The target is a phosphoesterase from a Spirochaetaceae bacterium.

Target sequence: MKIAIISDIHDNVWNLRSVLAVLDDADAMLCCGDLCAPFMVARLVDGFGSRPIHIVFGNNDGDLYRITEAASKFDNVQLHGELFSGRLGGRSFVATHYDTVAAAIDTSKADVVCYGHNHQYALERNANSWVINPGAVMGYTPAGNKEIPVSYVIYDTDLHLAEGRQIGNGNRCGSRPEPLPGPADQASGAHSG

Starting binder: MEEIKKKIRAHKSKDGNKVLSILAGVSVSNFYYDKEKKKLIAEVKYGDETVTLEFTEEEIEEL

Co-folded model of the target and the binder:
């Protein structure tokens, strides 16, 4: 099964749409935090449909009550607090928003360790484990106040293989993507993979 | 250079966005489409080196 790993959206609905538009072959999503607003939950579902969405909270996810309320409307959205530790497609995952927490994890006990926070794409193999920062859907890093490539990672659980993806932000690689139509239909729960 | 290029695949989304798929061990600092050359240009870091790769229209796959 293919897991889309994303992080650090920071309310960028435009870049999120561009990422979601290229995830048709992904079976589930793992978001490493910093959505940030409660309305971003519905924006994830708008483009990912009924496929499972796993979320850990980041430091800028401020309205946890309303994020939780928004997520409760969708059967396919699971909130894991500050740490996800579980199995996806027969592989063990540990996900946290914080790079400092990820650095303290014993990677020998997980197939995949995911984090975000610093907006720095990293795709590394540590012995038999992947250590992944998918970078930022926001396409921006506060360090140096700079635009960066929009990035995410696809992980194949069958092959134990991770692959980075980077998307043009529209200023050099063609036209800016048109916005998706508004949510005409809500995604149904219970049909994810 | 061709070894590095094998770690990167160029795609086009149905929305017309250019997408790069990137294996471990390389990173892309920037990429753009050169309309005059009809090529996707990628600036790639591999180890301590930075190289420029070009992808023709035929090398850009639909995603």
């Amino acid at each position: 099964m293919k897991i889309a790993i994303i992080s650090d959206i920071h309310d960028n609905v435009w870049n999120l749409r561009s990422v979601l538009a290229v995830l048709d072959d992904a079976d589930a999503m793992l978001c490493c935090g910093d959505l940030c607003a409660p309305f971003m939950v519905a924006r994830l579902v708008d483009g990912f449909g009924s496929r499972p969405i796993h979320i850990v909270f980041g430091n800028n996810d401020g309205d946890l009550y309303r994020i939780t309320e928004a997520a409760s409307k969708f059967d396919n959205v699971q909130l894991h607090g500050e740490l996800f530790s579980g199995r996806l497609g027969g592989r063990s995952f540990v996900a946290t928003h914080y790079d400092t927490v990820a650095a303290a994890i014993d990677t020998s006990k997980a197939d995949v360790v995911c984090y975000g926070h610093n907006h720095q794409y990293a795709l590394e193999r540590n012995a038999n484990s992947w250590v992944i920062n998918p970078g930022a859907v926001m396409g921006y890093t506060p360090a140096g106040n700079k635009e960066i490539p929009v990035s995410y990672v696809i992980y194949d659980t069958d092959l134990h293989l991770a692959e980075g993806r980077q998307i043009g932000n529209g200023n050099r690689c063609g036209s800016r993507p048109e916005p998706l139509p508004g949510p005409a239909d809500q995604a149904s729960g219970a049909h994810s993979g | 250079m061709e070894e590095i290029k094998k770690k990167i695949r160029a795609h086009k989304s149905k929305d017309g966005n250019k997408v790069l798929s990137i294996l471990a061990g390389v990173s892309v600092s920037n990429f753009y489409y050169d309309k005059e050359k009809k090529k996707l240009i990628a600036e790639v870091k591999y180890g301590d080196e930075t190289v420029t790769l070009e992808f023709t229209e035929e090398e850009i796959e639909e995603l």

All structures here are predicted, and every verdict on binding is computed from them rather than measured.

The first variant carries F31Y, adding a hydroxyl to a ring in the binder's third strand. The starting binder has no reliable placement on the target, so Phe31 has no assignable partners. The predicted verdict is destabilizing for binding. The variant cannot be placed either, leaving the loss unexplained.

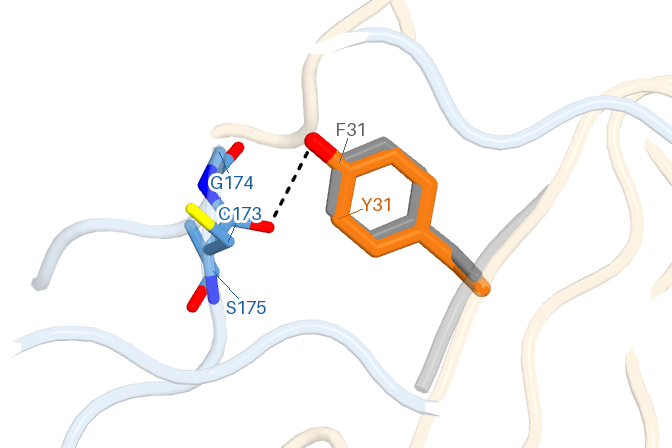
F31Y near target Cys173, Gly174 and Ser175, with the old binder laid onto the new pose, the old side chain gray, the new one orange and target residues blue. These views use one predicted model apiece and draw its polar contacts as dashes; the description keeps to bonds found in a majority of the models.

R9Y exchanges a positive charge in the first strand, also without known partners, for an aromatic ring. With it included, the binder is expected to underperform the parent sequence, the best design so far. No credible pose emerges to show why.

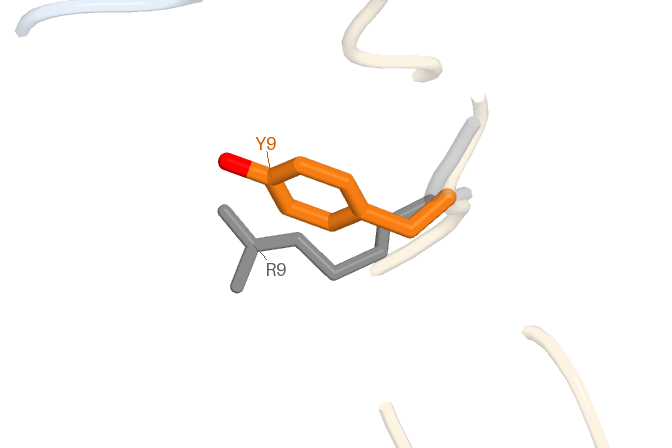
R9Y, with the old binder laid onto the new pose and no target residue close enough to draw.

R9K replaces the same arginine with another long, positive side chain. Modelled binding holds about steady, and placement stays uncertain. Keeping the charge may be why lysine fares better than tyrosine, but Arg9 remains.

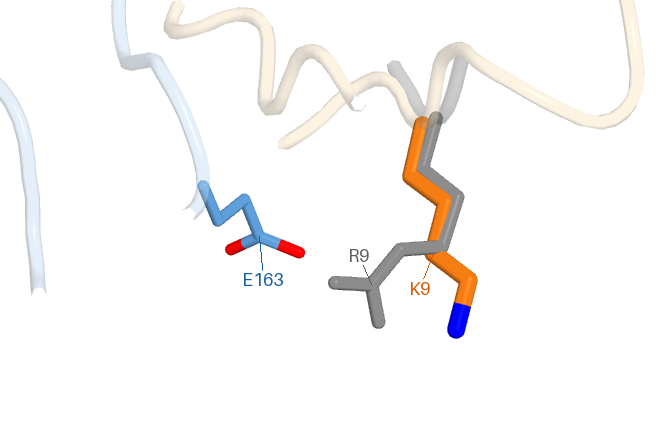
R9K with target Glu163.

L23T puts a small polar residue in place of a loop leucine whose contacts are unknown. Against the parent sequence, the computed outcome is essentially flat. The complex remains undefined, and Leu23 stays.

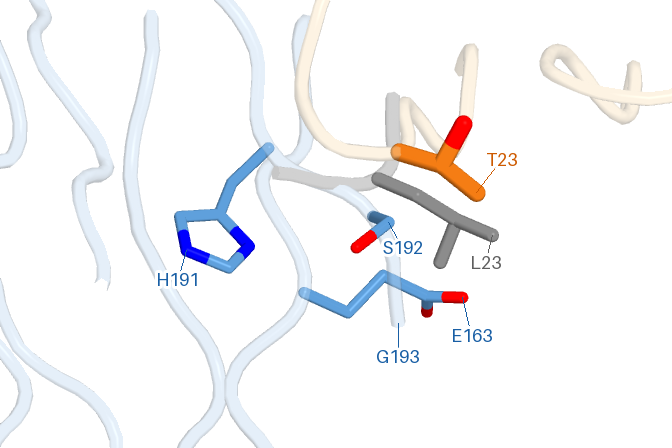
L23T with target Glu163, His191, Ser192 and Gly193.

I22V/Y46D shortens a second-strand side chain and trades a fourth-strand ring for an acid, neither having established partners. Predicted binding worsens. Without a dependable pose or separate variants, the loss cannot be assigned to either replacement.

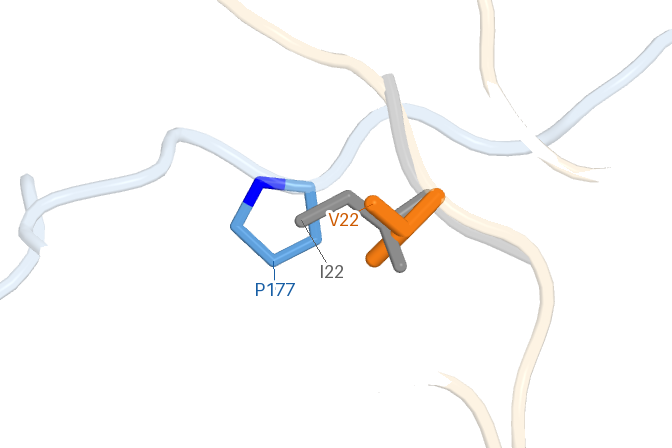
I22V near target Pro177, with the old binder laid onto the new pose.

R9A/F31E removes the charge at position 9 and introduces one at position 31, again in an unplaced binder. The pair is predicted to destabilize binding. No trustworthy contacts appear that could explain this.

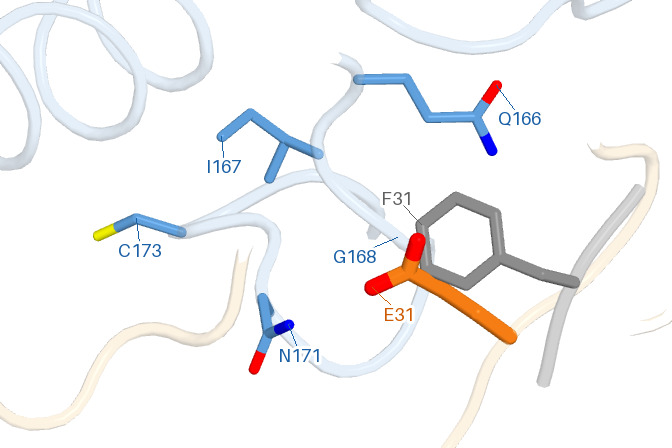
F31E with target Gln166, Ile167, Gly168, Asn171 and Cys173.

K14A trims a loop lysine, with no assignable contacts, to a methyl group. A binder that includes it is expected to fall behind the parent sequence. Its position on the target stays unresolved, as does the cause.

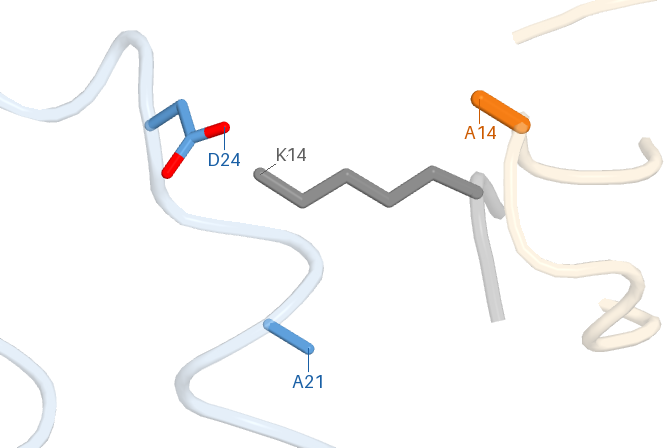
K14A with target Ala21 and Asp24.

K18Y substitutes an aromatic ring for a second-strand lysine that likewise has no defined partner. Binding rises sharply in the model, and the binder now has a well-defined pose. Tyr18 forms a backbone-to-backbone hydrogen bond with Gly168, in a target strand, and packs against Cys173 in the following loop.

Lysine has the same backbone groups, so the side chain presumably helps indirectly. Tyrosine favors strand conformations, offers a broad packing surface and removes a positive charge near an arginine-bearing stretch of the target. This variant becomes the parent sequence.

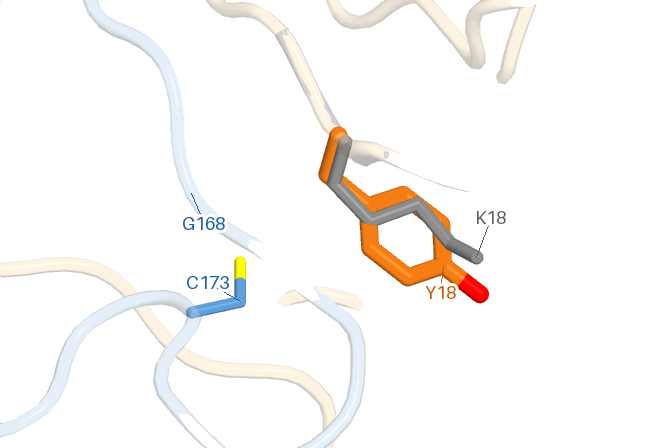
K18Y with target Gly168 and Cys173.

V28K/Y33L alters the third strand, where Val28 hydrogen-bonds through its backbone to target Gln166 and Tyr33 grazes target Cys173. The computed outcome is strongly negative, and the pose is no longer reliable. Losing a β-branched, strand-favoring valine could disturb the bond to Gln166, although Y33L may share responsibility.

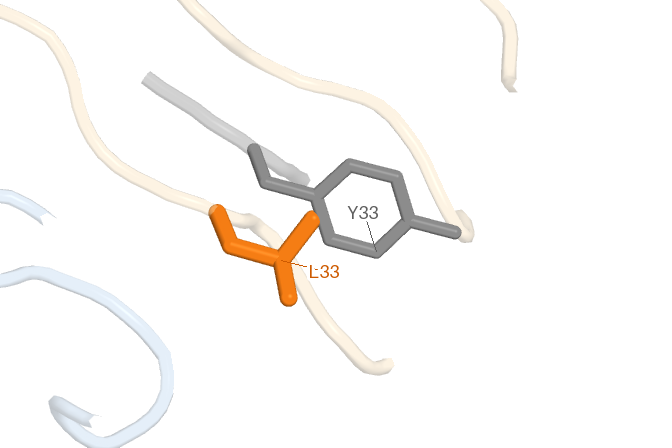
Y33L, with no target residue close enough to draw.

I22Y enlarges a second-strand residue that pairs its backbone with target Gly164 and packs against both Gly164 and Gln166. Predicted binding worsens greatly, and the binder loses its defined placement. Isoleucine probably suits the close approach of the two backbones better than a long, rigid ring does.

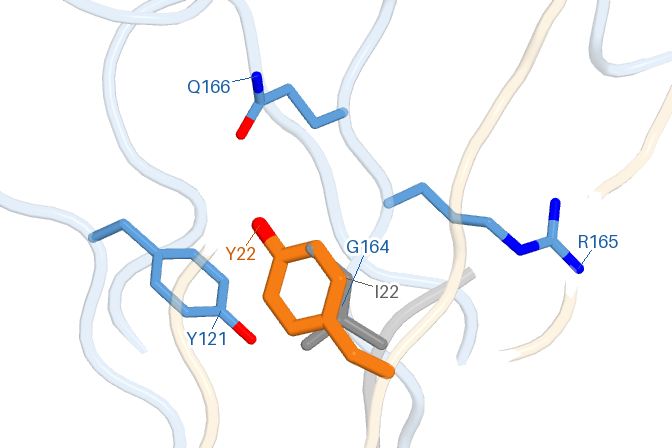
I22Y with target Tyr121, Gly164, Arg165 and Gln166.

N30K lengthens and charges a third-strand residue that has no persistent contact with the target. The predicted effect is roughly neutral. Lys30 brushes target Pro149, while binder Tyr18 loses its packing on Cys173. These small shifts appear to bring no net benefit, and Asn30 is retained.

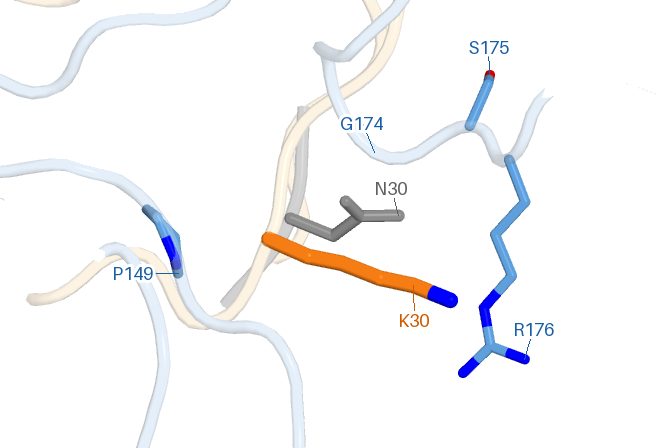
N30K with target Pro149, Gly174, Ser175 and Arg176.

S21D/V28Y replaces Ser21, which hydrogen-bonds to target Arg165, together with Val28, whose backbone bonds to target Gln166. With both included, the binder is expected to fall far below the parent sequence, and no convincing pose survives. Aspartate might seem a natural partner for arginine, but it is a poor strand former and could be repelled by target Glu163. Bulk at position 28 is an equally possible cause.

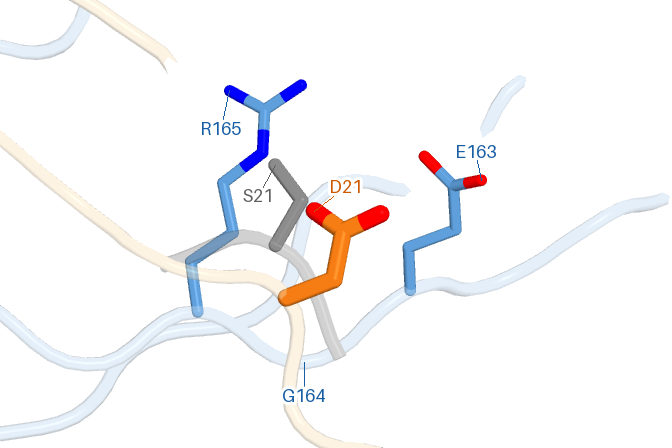
S21D with target Glu163, Gly164 and Arg165.

K35T shortens a loop lysine that makes no lasting target contact. Modelled binding is about unchanged. Thr35 finds no regular partner either, suggesting that this position contributes little to recognition, and the replacement is not kept.

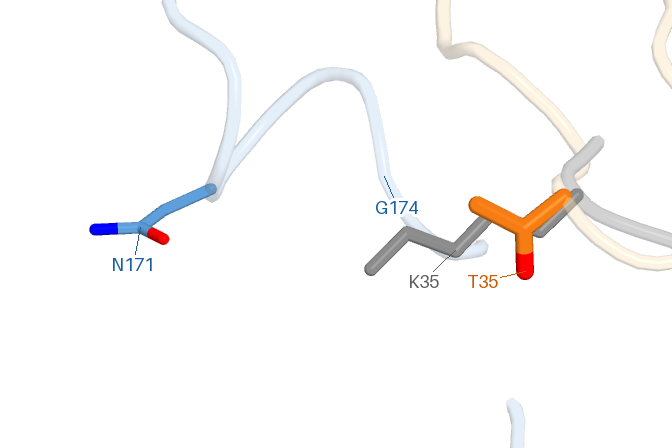
K35T with target Asn171 and Gly174.

L63F changes the binder's last residue, which rests against Val22 in a target helix. The computed outcome is positive for binding. Phe63 keeps that contact and also packs on target Arg165, although binder Leu23 no longer packs on Glu163. The larger, flat ring plausibly bridges helix and strand, since arginine offers both an aliphatic stem and a planar cationic tip to lie against. L63F joins K18Y in the parent sequence.

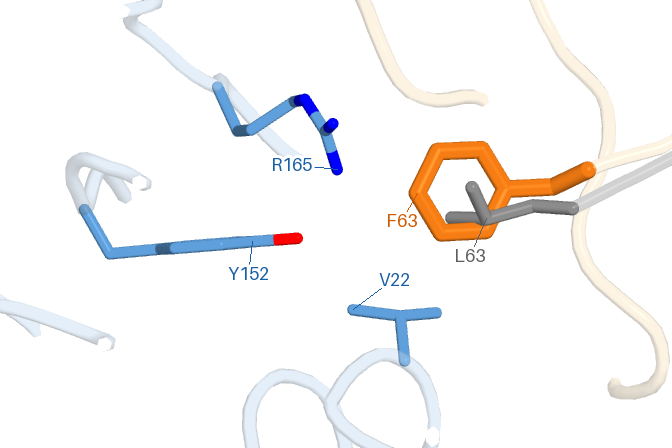
L63F with target Val22, Tyr152 and Arg165.

F31M/Y33R replaces two third-strand aromatics. Phe31 packs on target Pro149, Gln166, Ile167, Gly168 and Cys173, whereas Tyr33 only skims Arg172 and Cys173. Predicted binding improves. Met31 packs only on Ile167, while Arg33 lies against target Gly170 and forms a backbone-to-backbone hydrogen bond with it. Elsewhere, binder Tyr18 gains packing on Asn169 and Gly170, and binder Val28 on Gln166.

More flexible side chains may let the target loop settle against the binder's strands, outweighing the lost ring contacts. Neither replacement can be credited alone, and both are carried forward.

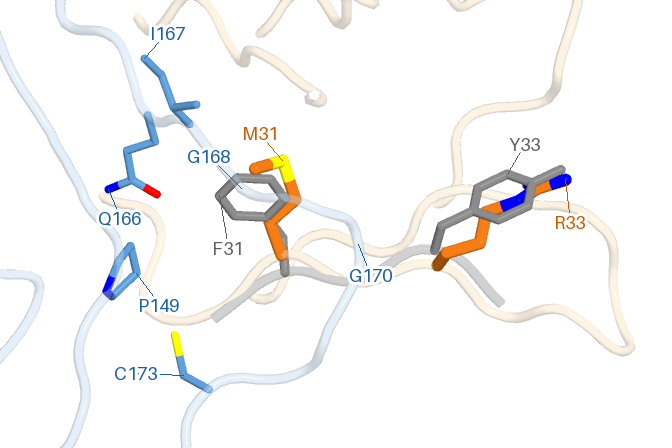
F31M/Y33R with target Pro149, Gln166, Ile167, Gly168, Gly170 and Cys173.

I22Y is now made in this updated parent sequence, where Ile22 still pairs with target Gly164 and packs on Gly164 and Gln166. The predicted verdict is strongly destabilizing. This time the pose persists: Tyr22 keeps those interactions and adds packing on target Tyr121 and Arg165, but binder Phe63 loses its contact with Arg165. That loss cannot explain the earlier I22Y result, which preceded Phe63. A poor fit of the ring against the target strand would account for both, despite its wider contacts.

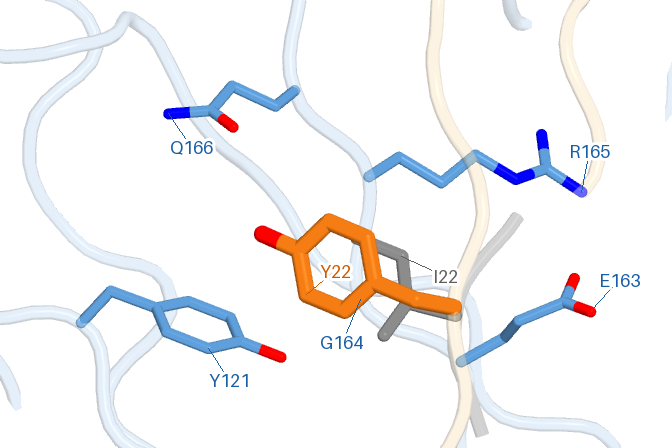
I22Y with target Tyr121, Glu163, Gly164, Arg165 and Gln166.

The best design overall carries K18Y/F31M/Y33R/L63F. It has a confidently modelled interface and is predicted to bind far better than the starting binder.

Final binder: MEEIKKKIRAHKSKDGNYVLSILAGVSVSNMYRDKEKKKLIAEVKYGDETVTLEFTEEEIEEF

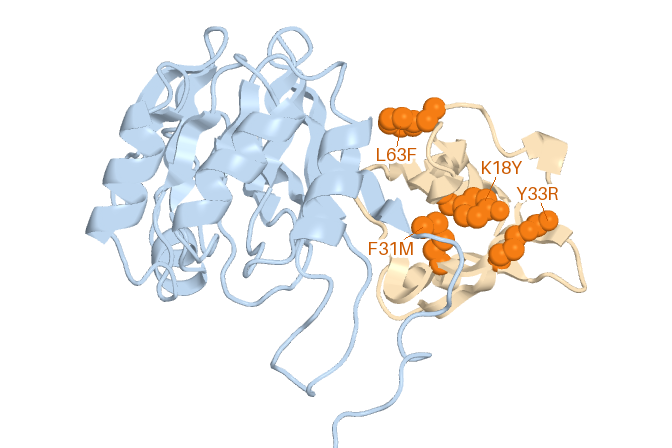
The whole final complex, with the target pale blue, the binder pale orange and side chains that differ from the start as orange spheres.

The predictions favor a binder that pairs its backbone with the target strand running from Glu163 to Gly168. Binder Ile22, Leu20 and Tyr18 bond to Gly164, Gln166 and Gly168 respectively, while the backbones of Val28 and Arg33 engage Gln166 and Gly170. The preferred side chains are tyrosine at 18, a compact branched hydrophobe at 22 and an aromatic at 63 spanning target Val22 and Arg165. Flexible Met31 and Arg33 are favored as a pair.

Other binder contacts in the final model appear worth preserving, though their individual value is unestablished. Ser21 hydrogen-bonds to target Arg165, Val19 packs on Ile167, and small Ala24 rests on Leu123 and Trp130. Target Arg172 receives packing from Asn30, a hydrogen bond from Tyr32 and a salt bridge from Glu43.

The clearest replacement to avoid is tyrosine at 22. Lysine or tyrosine at 28 and aspartate at 21 are also suspect, although each appears only alongside another replacement. Across these predictions, side chains that accommodate the backbone pairing seem to matter more than those that merely touch more of the target.